# A minibinder against a Microbacterium antitoxin-like protein

The binder covered a mostly helical surface that mixed hydrophobic side chains with threonines and a few charged residues, bordered by a polar loop. This surface belonged to an antitoxin Xre/MbcA/ParS-like toxin-binding domain-containing protein from Microbacterium.

Target sequence: MAPSRQADLVRHLTSVLGPTLVSTLAGSKDTHAAIAWGTEDGPHADADAIRRLECAEAAWRKVSDAEGPDVARLWFIGANPWLADSTAVTAIREGRFDEVAGAAQALVDGSFSG

Starting binder, 94 residues: SEEALLMMAIHLETAQMRSKGGLSKSQRESFPDFLDEMVEVLNEMKKAGDPSIEPETADEMMKLAKELRAAVKNGENFADLLEKLKNKFDKVLN

The two are predicted to dock like this:
Amino acid sequence: MAPSRQADLVRHLTSVLGPTLVSTLAGSKDTHAAIAWGTEDGPHADADAIRRLECAEAAWRKVSDAEGPDVARLWFIGANPWLADSTAVTAIREGRFDEVAGAAQALVDGSFSG
Amino acid sequence: SEEALLMMAIHLETAQMRSKGGLSKSQRESFPDFLDEMVEVLNEMKKAGDPSIEPETADEMMKLAKELRAAVKNGENFADLLEKLKNKFDKVLN
Repeated sequence: MAPSRQADLVRHLTSVLGPTLVSTLAGSKDTHAAIAWGTEDGPHADADAIRRLECAEAAWRKVSDAEGPDVARLWFIGANPWLADSTAVTAIREGRFDEVAGAAQALVDGSFSG
Repeated sequence: SEEALLMMAIHLETAQMRSKGGLSKSQRESFPDFLDEMVEVLNEMKKAGDPSIEPETADEMMKLAKELRAAVKNGENFADLLEKLKNKFDKVLN
């Protein structure tokens, strides 16, 4: 991924989710990794980290568009029955991207009907 | 465990992002309970000799969590205490 695209992705996610959550979503135990990735001369995130963050971005947009940013932040860290009671954070770290997309869609569908 | 520390750090961070506009009534009610659970978890980790955290550091974090709980319940400014506690988690996790 081009460095400016990585920096834009990471800076956006960090601004809405916070650097600890973004670093964790990407699979890092360094809670400052997101800050480093958000700089143009910083380290490059690996392909798995980028895939995780792209999944998180798509889920963020879906949930926050439907319910607002505060609900979307809490959605990432709560146990989710659509994810076998895993959190979205855990599922994303494990590469369960289709499940996460489905869980985000289920929330959107449920908010419309309920 | 290391996962428990990480999830607690994320919860603190989420509270920091909300606290820019202050805590809602619901959050003021529930955040002290989260801090009580944090103290319980840290104490159990210390008693179990969990290698994720040194006992002295767990004691410092429990003290900060109790101070933060009091500040939240008393309607005091808590942003500095929240940041100090979050920084302790960051140090332990990194």

Helix 1 of the binder lay across the target's Val16 to Thr24 stretch and also reached target Lys29, Asp70, Arg73 and Ile77. Binder helix 4 and the tail after it met target Thr20 and Thr31. All structures and binding changes were computed, not measured, with each variant judged by how its predicted interface scored. Each trial mutated the best binder so far, called the reference.

## Helix 1 and the tail

Trial 1 made I10L in helix 1, where Ile10 had rested against target Thr20, Leu21 and Thr24. The variant ranked higher and became the reference. Leu10 kept target Thr20 and Leu21, left Thr24 and formed a backbone hydrogen bond with target Arg73. That arginine also gained a salt bridge to binder Glu13 and a hydrogen bond to binder Thr14. Leucine branches farther from the backbone than isoleucine, which may have let the helix settle toward it.

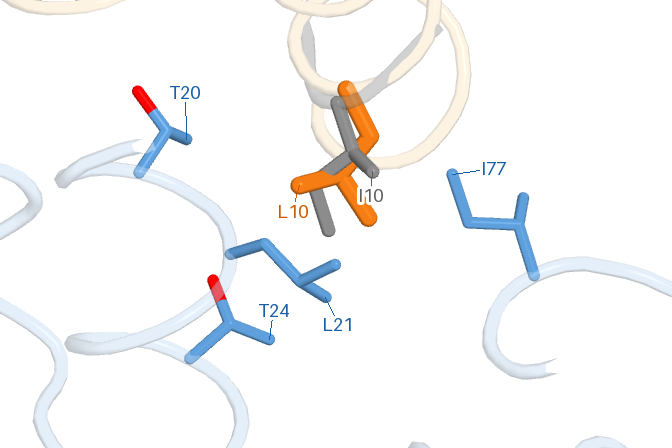
I10L beside target Thr20, Leu21, Thr24 and Ile77, with the old side chain gray, the new one orange and target residues blue. The close-ups each come from a single predicted structure, whose polar contacts are dashed; the text counts only contacts that most of the models share.

Trial 2 combined T14N, K86I, D90K and N94Q. Binder Thr14 had hydrogen-bonded to target Arg73. In helix 4, Lys86 had bonded to target Thr20 and Asp90 to target Thr31, while the tail's Asn94 had bonded to target Thr31 and His32. Predicted binding was far weaker. Asn14 kept the arginine bond and touched target Ile77, but Ile86 and Lys90 made no lasting contact, and Gln94 only grazed target His32. Loss of the polar contacts at the binder's C-terminal end was the likely cause.

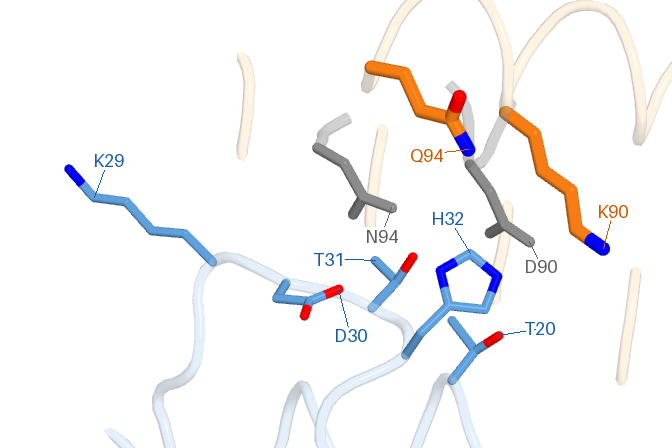
N94Q and D90K with target Thr20 and the Lys29 to His32 loop.

Trial 3 introduced E13Y, M17K, D90Y and N94H. In helix 1, Glu13 had hydrogen-bonded to the backbone of target Thr20 and Leu21, and Met17 had covered target Val16, Leu17, Gly18 and Arg73. Binder Asp90 and Asn94 had held target Thr31 and His32. The variant ranked far lower and could not be placed reliably on the target. Removing the carboxylate at position 13 or putting lysine near the target's arginine could have hurt, but neither change was isolated.

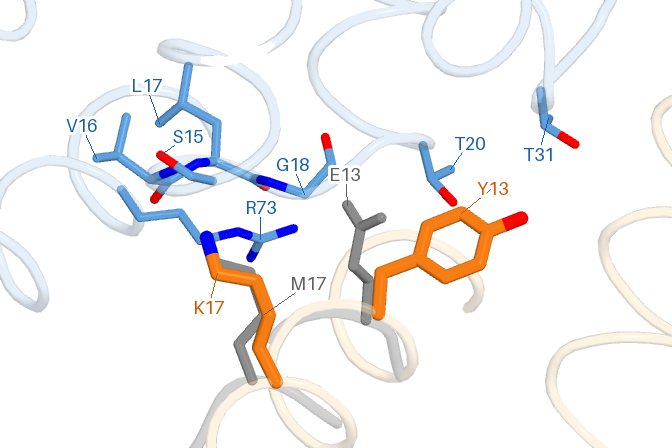
E13Y and M17K laid onto the reference pose, near target Val16, Leu17, Gly18, Thr20 and Arg73.

Trial 4 tested L10I with S24T and S30A. Binder Leu10 had touched target Thr20 and Leu21, whereas binder Ser24, in a loop, and Ser30, in helix 2, had no regular partner. The result was inferior by the score. Ile10 regained target Thr24 and binder Arg18 reached target Leu74, but binder Glu13 and Thr14 lost target Arg73. This mirrored trial 1, pointing to position 10 more than to the serines.

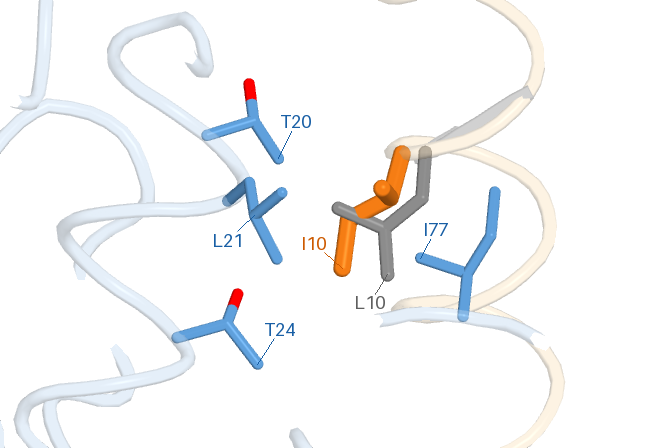
L10I among target Thr20, Leu21, Thr24 and Ile77.

## The patch around target Gly18 and Arg73

Trial 5 made M17F alone, replacing the methionine that lay over target Val16, Leu17, Gly18 and Arg73. The mutation was expected to enhance affinity and was carried forward. Phe17 kept those neighbours and added target Ser15. A broad, rigid ring probably covered this patch better than a flexible chain, enough to offset the loss of the links from binder Leu10 and Glu13 to target Arg73.

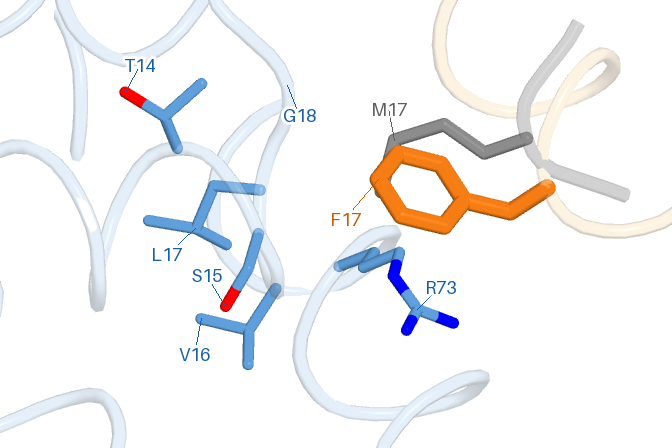
M17F against target Thr14 to Gly18 and Arg73.

Trial 6 brought together T14N, F31L and P32V. In this reference, binder Thr14 had leaned on target Arg73 and Leu74, while Phe31 and Pro32 in helix 2 had no persistent target contact. The variant was superior by the score, and all three mutations were kept. Asn14 hydrogen-bonded to target Arg73. That bond may have helped, as may removing a proline from a helix. The result also suggested that T14N had not been the main liability in trial 2.

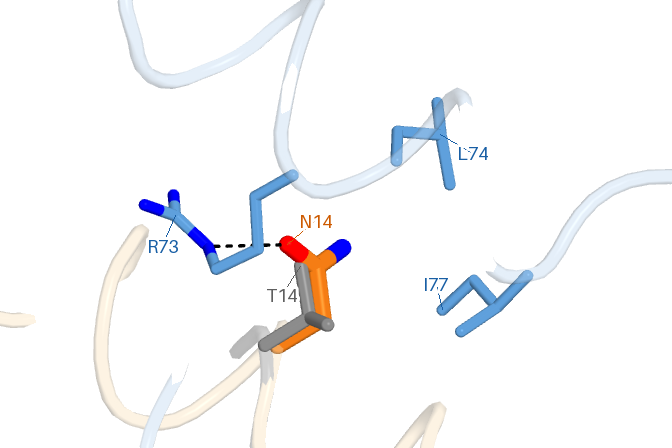
T14N next to target Arg73, Leu74 and Ile77.

Trial 7 applied E2R, F17W, G21E and K91D. Binder Phe17 had covered target Ser15 to Gly18 and Arg73. Glu2 and Gly21 in helix 1 and Lys91 in helix 4 had no stable target partner in the reference. This design was predicted to bind more tightly and became the new reference. Trp17 kept the ring's contacts and added a hydrogen bond to the backbone of target Leu17, while Arg2 lay against target Lys29 and bonded to its backbone. Asp91 made no contact, and Glu21 sat near the like charge of target Asp70. The new hydrogen bonds plausibly outweighed that repulsion, though no single mutation could be credited.

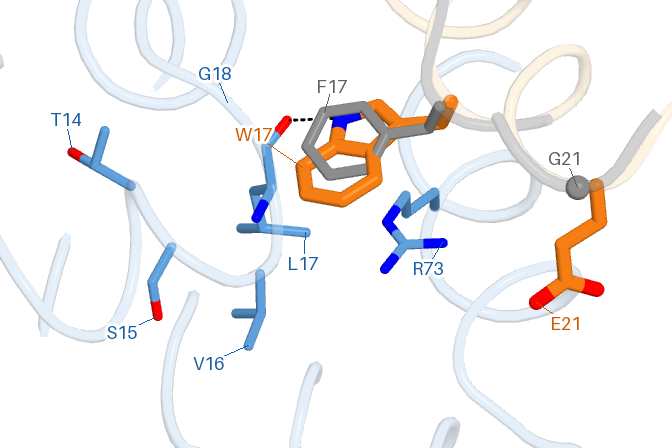
F17W and G21E with target Thr14 to Gly18 and Arg73.

## The helix 1 face over target Thr20, Leu21 and Thr24

Trial 8 made M7H, E13Y and D90T. Binder Met7 had only brushed target Ile77 and Thr87, binder Glu13 had bonded to target Thr20 and Leu21, and binder Asp90 to target Thr31. The variant ranked far below the reference, with no dependable binding arrangement. E13Y was shared with trial 3, which cast suspicion on replacing the carboxylate with a bulky ring, although both trials also removed Asp90.

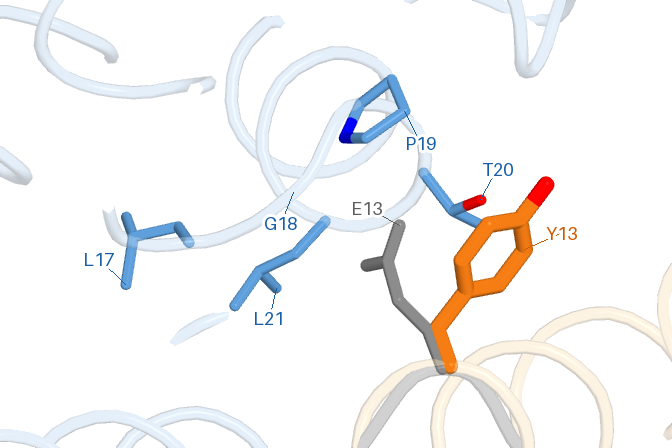
E13Y laid onto the reference pose, beside target Leu17 to Leu21.

Trial 9 changed helix 1 with R2P, L6Y, L10V and R18K. Arg2 had bonded to target Lys29, Leu6 had touched target Thr24, and Leu10 had sat among target Thr20, Leu21, Thr24 and Ile77. Binder Arg18 had scarcely reached target Asp70 and Leu74. The set was expected to reduce affinity greatly. Pro2 lost contact, Tyr6 took over the bond to target Lys29, Val10 kept the leucine's neighbours and Lys18 met target Leu74. Despite some gains elsewhere, binder Trp17 lost target Ser15 and its bond to Leu17, perhaps because the helix had shifted.

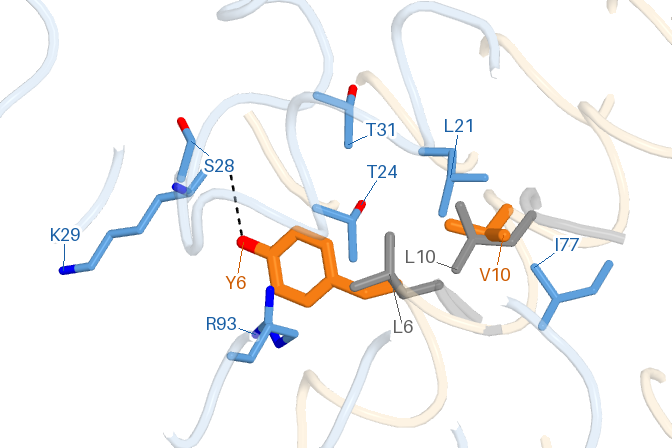
L10V and L6Y with target Leu21, Thr24, Lys29, Thr31 and Ile77.

Trial 10 combined L10M, N14E and R18E. Binder Leu10 had occupied the patch around target Leu21, binder Asn14 now rested on target Ile77, and binder Arg18 had skimmed target Asp70 and Leu74. By the score the variant was far inferior, and its position on the target was uncertain. More negative charge near target Asp70, already close to binder Glu21, was a possible cause, as was a poorer fit of methionine.

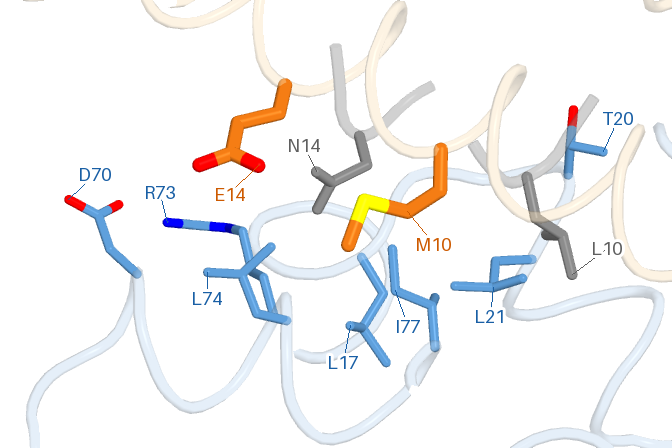
L10M and N14E with target Thr20, Leu21, Asp70, Arg73 and Ile77.

Trial 11 made E13D alone. Binder Glu13 had touched target Gly18 and hydrogen-bonded to the side chain of target Thr20 and the backbone of Thr20 and Leu21. The variant was predicted to bind much more weakly. Asp13 hardly reached target Thr20. Binder Trp17 and Lys86 also lost their hydrogen bonds, and binder Leu10 left target Thr24. Since the charge was unchanged, length appeared decisive: aspartate, one methylene shorter, probably could not reach the backbone NH groups exposed at the start of the target helix.

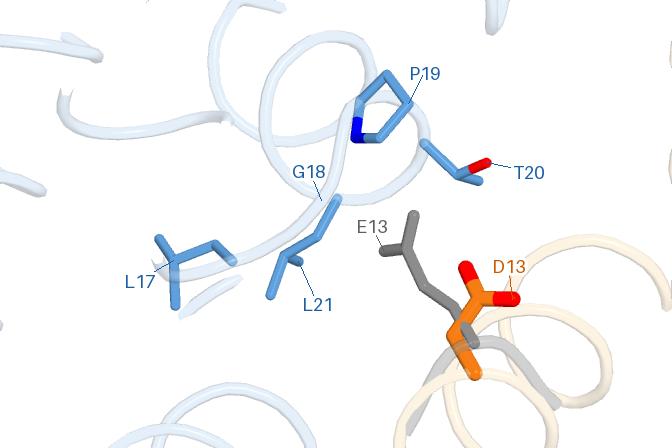
E13D beside target Leu17, Gly18, Pro19, Thr20 and Leu21.

## Helices 1 and 4, from target Thr20 to the Thr31 loop

Trial 12 introduced L6E, L10Y, K86Y and D90E. Both leucines had contacted target Thr24, with Leu10 also on target Thr20, Leu21 and Ile77. Binder Lys86 and Asp90 had bonded to target Thr20 and Thr31, respectively. The design ranked far lower, and no trustworthy complex emerged. Tyrosine may have crowded the space that leucine had filled, but there were no reliable contacts to check this against.

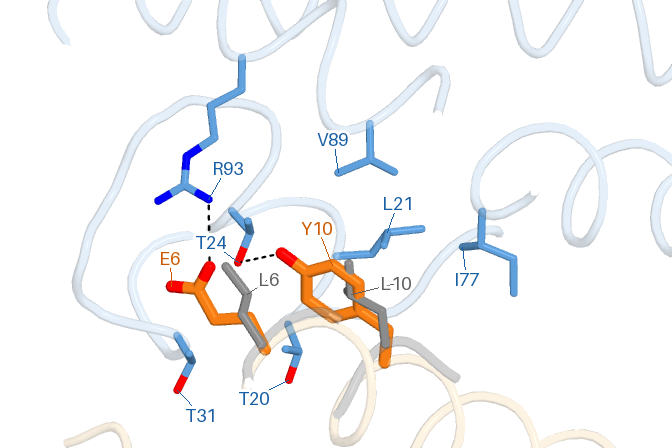
L10Y and L6E with target Thr20, Leu21, Thr24, Thr31 and Ile77.

Trial 13 tested R2N, L10T, E13S and W17Y. Binder Arg2, Glu13 and Trp17 had each hydrogen-bonded to the target's backbone, and Leu10 had supplied hydrophobic contact around target Leu21. Modelled affinity fell sharply, and the binder had no well-defined placement. Serine is shorter even than aspartate, so trial 11 made E13S a plausible contributor.

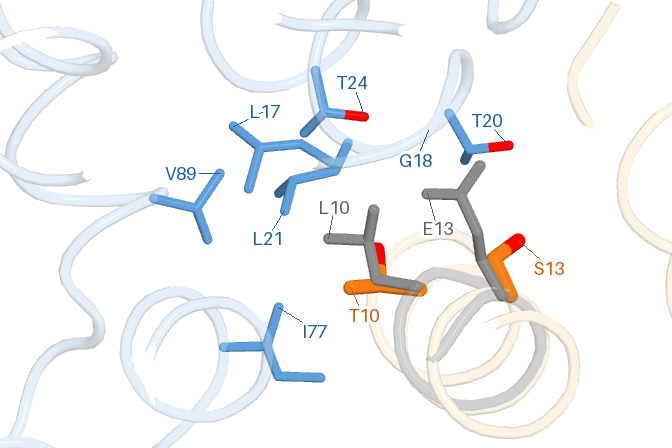
L10T and E13S laid onto the reference pose, near target Gly18, Thr20, Leu21, Thr24 and Ile77.

Trial 14 made K86Q alone, at the helix 4 lysine that lay against target Thr20 and hydrogen-bonded to it. The mutation was expected to reduce affinity by a large margin. Gln86 had no sustained contact, and the rest of the interface was unchanged. Glutamine can also donate hydrogen bonds, so lysine's reach or positive charge probably mattered, consistent with the contact lost by Ile86 in trial 2.

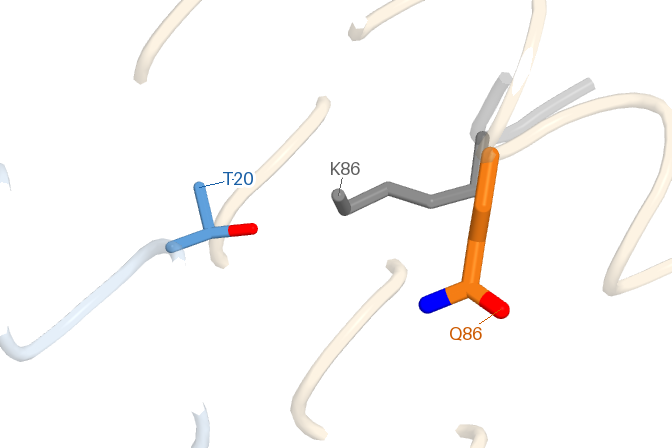
K86Q beside target Thr20.

Trial 15 applied L10M, H11N, W17A and L93F. Binder Leu10 and His11 had shared target Ile77, binder Trp17 had covered target Ser15 to Gly18 and Arg73, and Leu93 in helix 4 had touched target Thr31. The variant scored as far inferior, with its binding geometry unresolved. Given trial 5, losing the ring at position 17 was a likely cost, although L10M had also been present in the low-ranking trial 10.

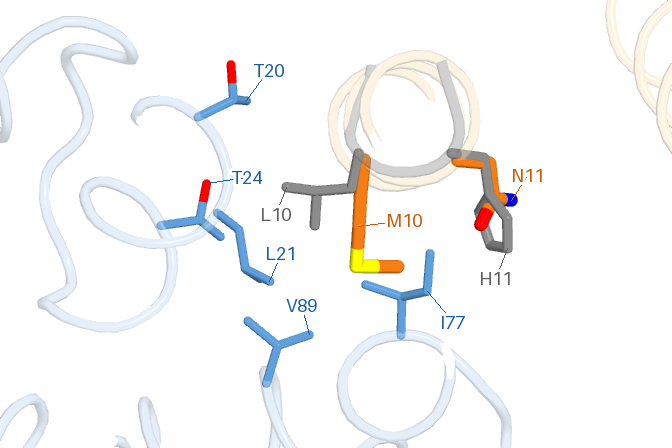
L10M and H11N laid onto the reference pose, near target Thr20, Leu21, Thr24, Ile77 and Val89.

Trial 16 combined L6F, L93I and N94I. Binder Leu6 had touched target Thr24, binder Leu93 had rested on target Thr31, and binder Asn94 had bonded to target Thr31 and His32. Much weaker binding was predicted. Phe6 moved onto target Lys29, whose backbone bond with binder Arg2 disappeared. Ile93 and Ile94 made only glancing contact with the target loop. An isoleucine side chain cannot replace asparagine's hydrogen bonds, which probably loosened the tail.

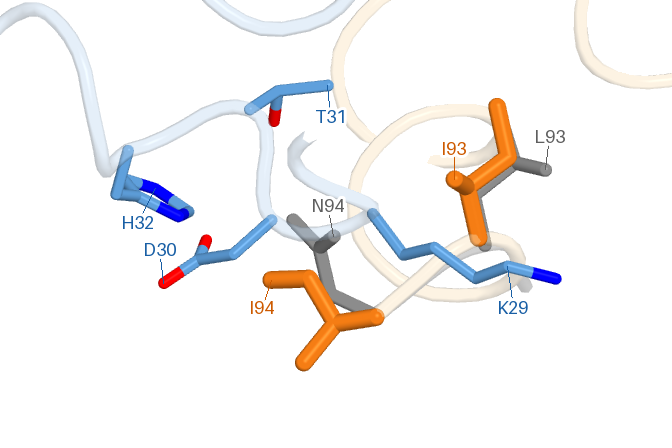
N94I and L93I with target Lys29, Asp30, Thr31 and His32.

## The whole interface

The best design was the one from trial 7, which ranked far higher than the start. It carried E2R, I10L, T14N, M17W, G21E, F31L, P32V and K91D, and its interface was predicted with confidence.

Final binder: SREALLMMALHLENAQWRSKEGLSKSQRESLVDFLDEMVEVLNEMKKAGDPSIEPETADEMMKLAKELRAAVKNGENFADLLEKLKNKFDDVLN

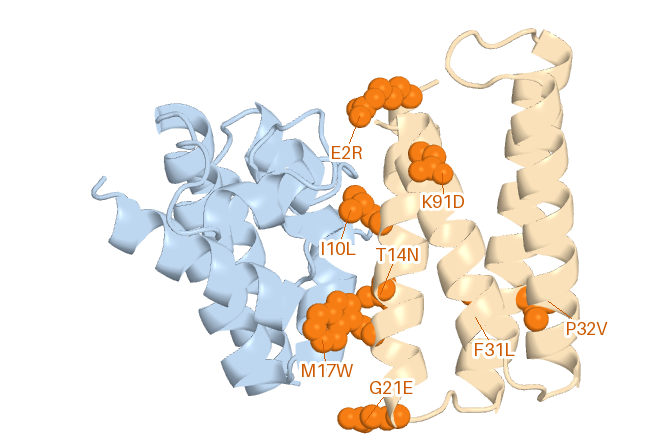
The final complex, with the target pale blue, the binder pale orange and side chains that differ from the start as orange spheres.

The predictions favored a binder that gripped the start of the target helix at Thr20 and Leu21 with long polar side chains. Single mutations gave clear support to glutamate at binder position 13 and lysine at 86. They also favored leucine over isoleucine at 10 and an aromatic ring over methionine at 17, where tryptophan could additionally bond to the target's backbone.

Support for other binder positions came only from combined mutations. The favored pattern had Arg2 and Leu6 near target Lys29 and Thr24, binder His11 and Asn14 on target Ile77, and binder Asp90, Leu93 and Asn94 along the target's Thr31 loop. The predictions argued against shortening binder Glu13 or replacing Lys86 and, less certainly, against removing the ring at 17, placing aromatic bulk at 6 or 10, adding acids at 14 and 18, or stripping the tail of its hydrogen bonds.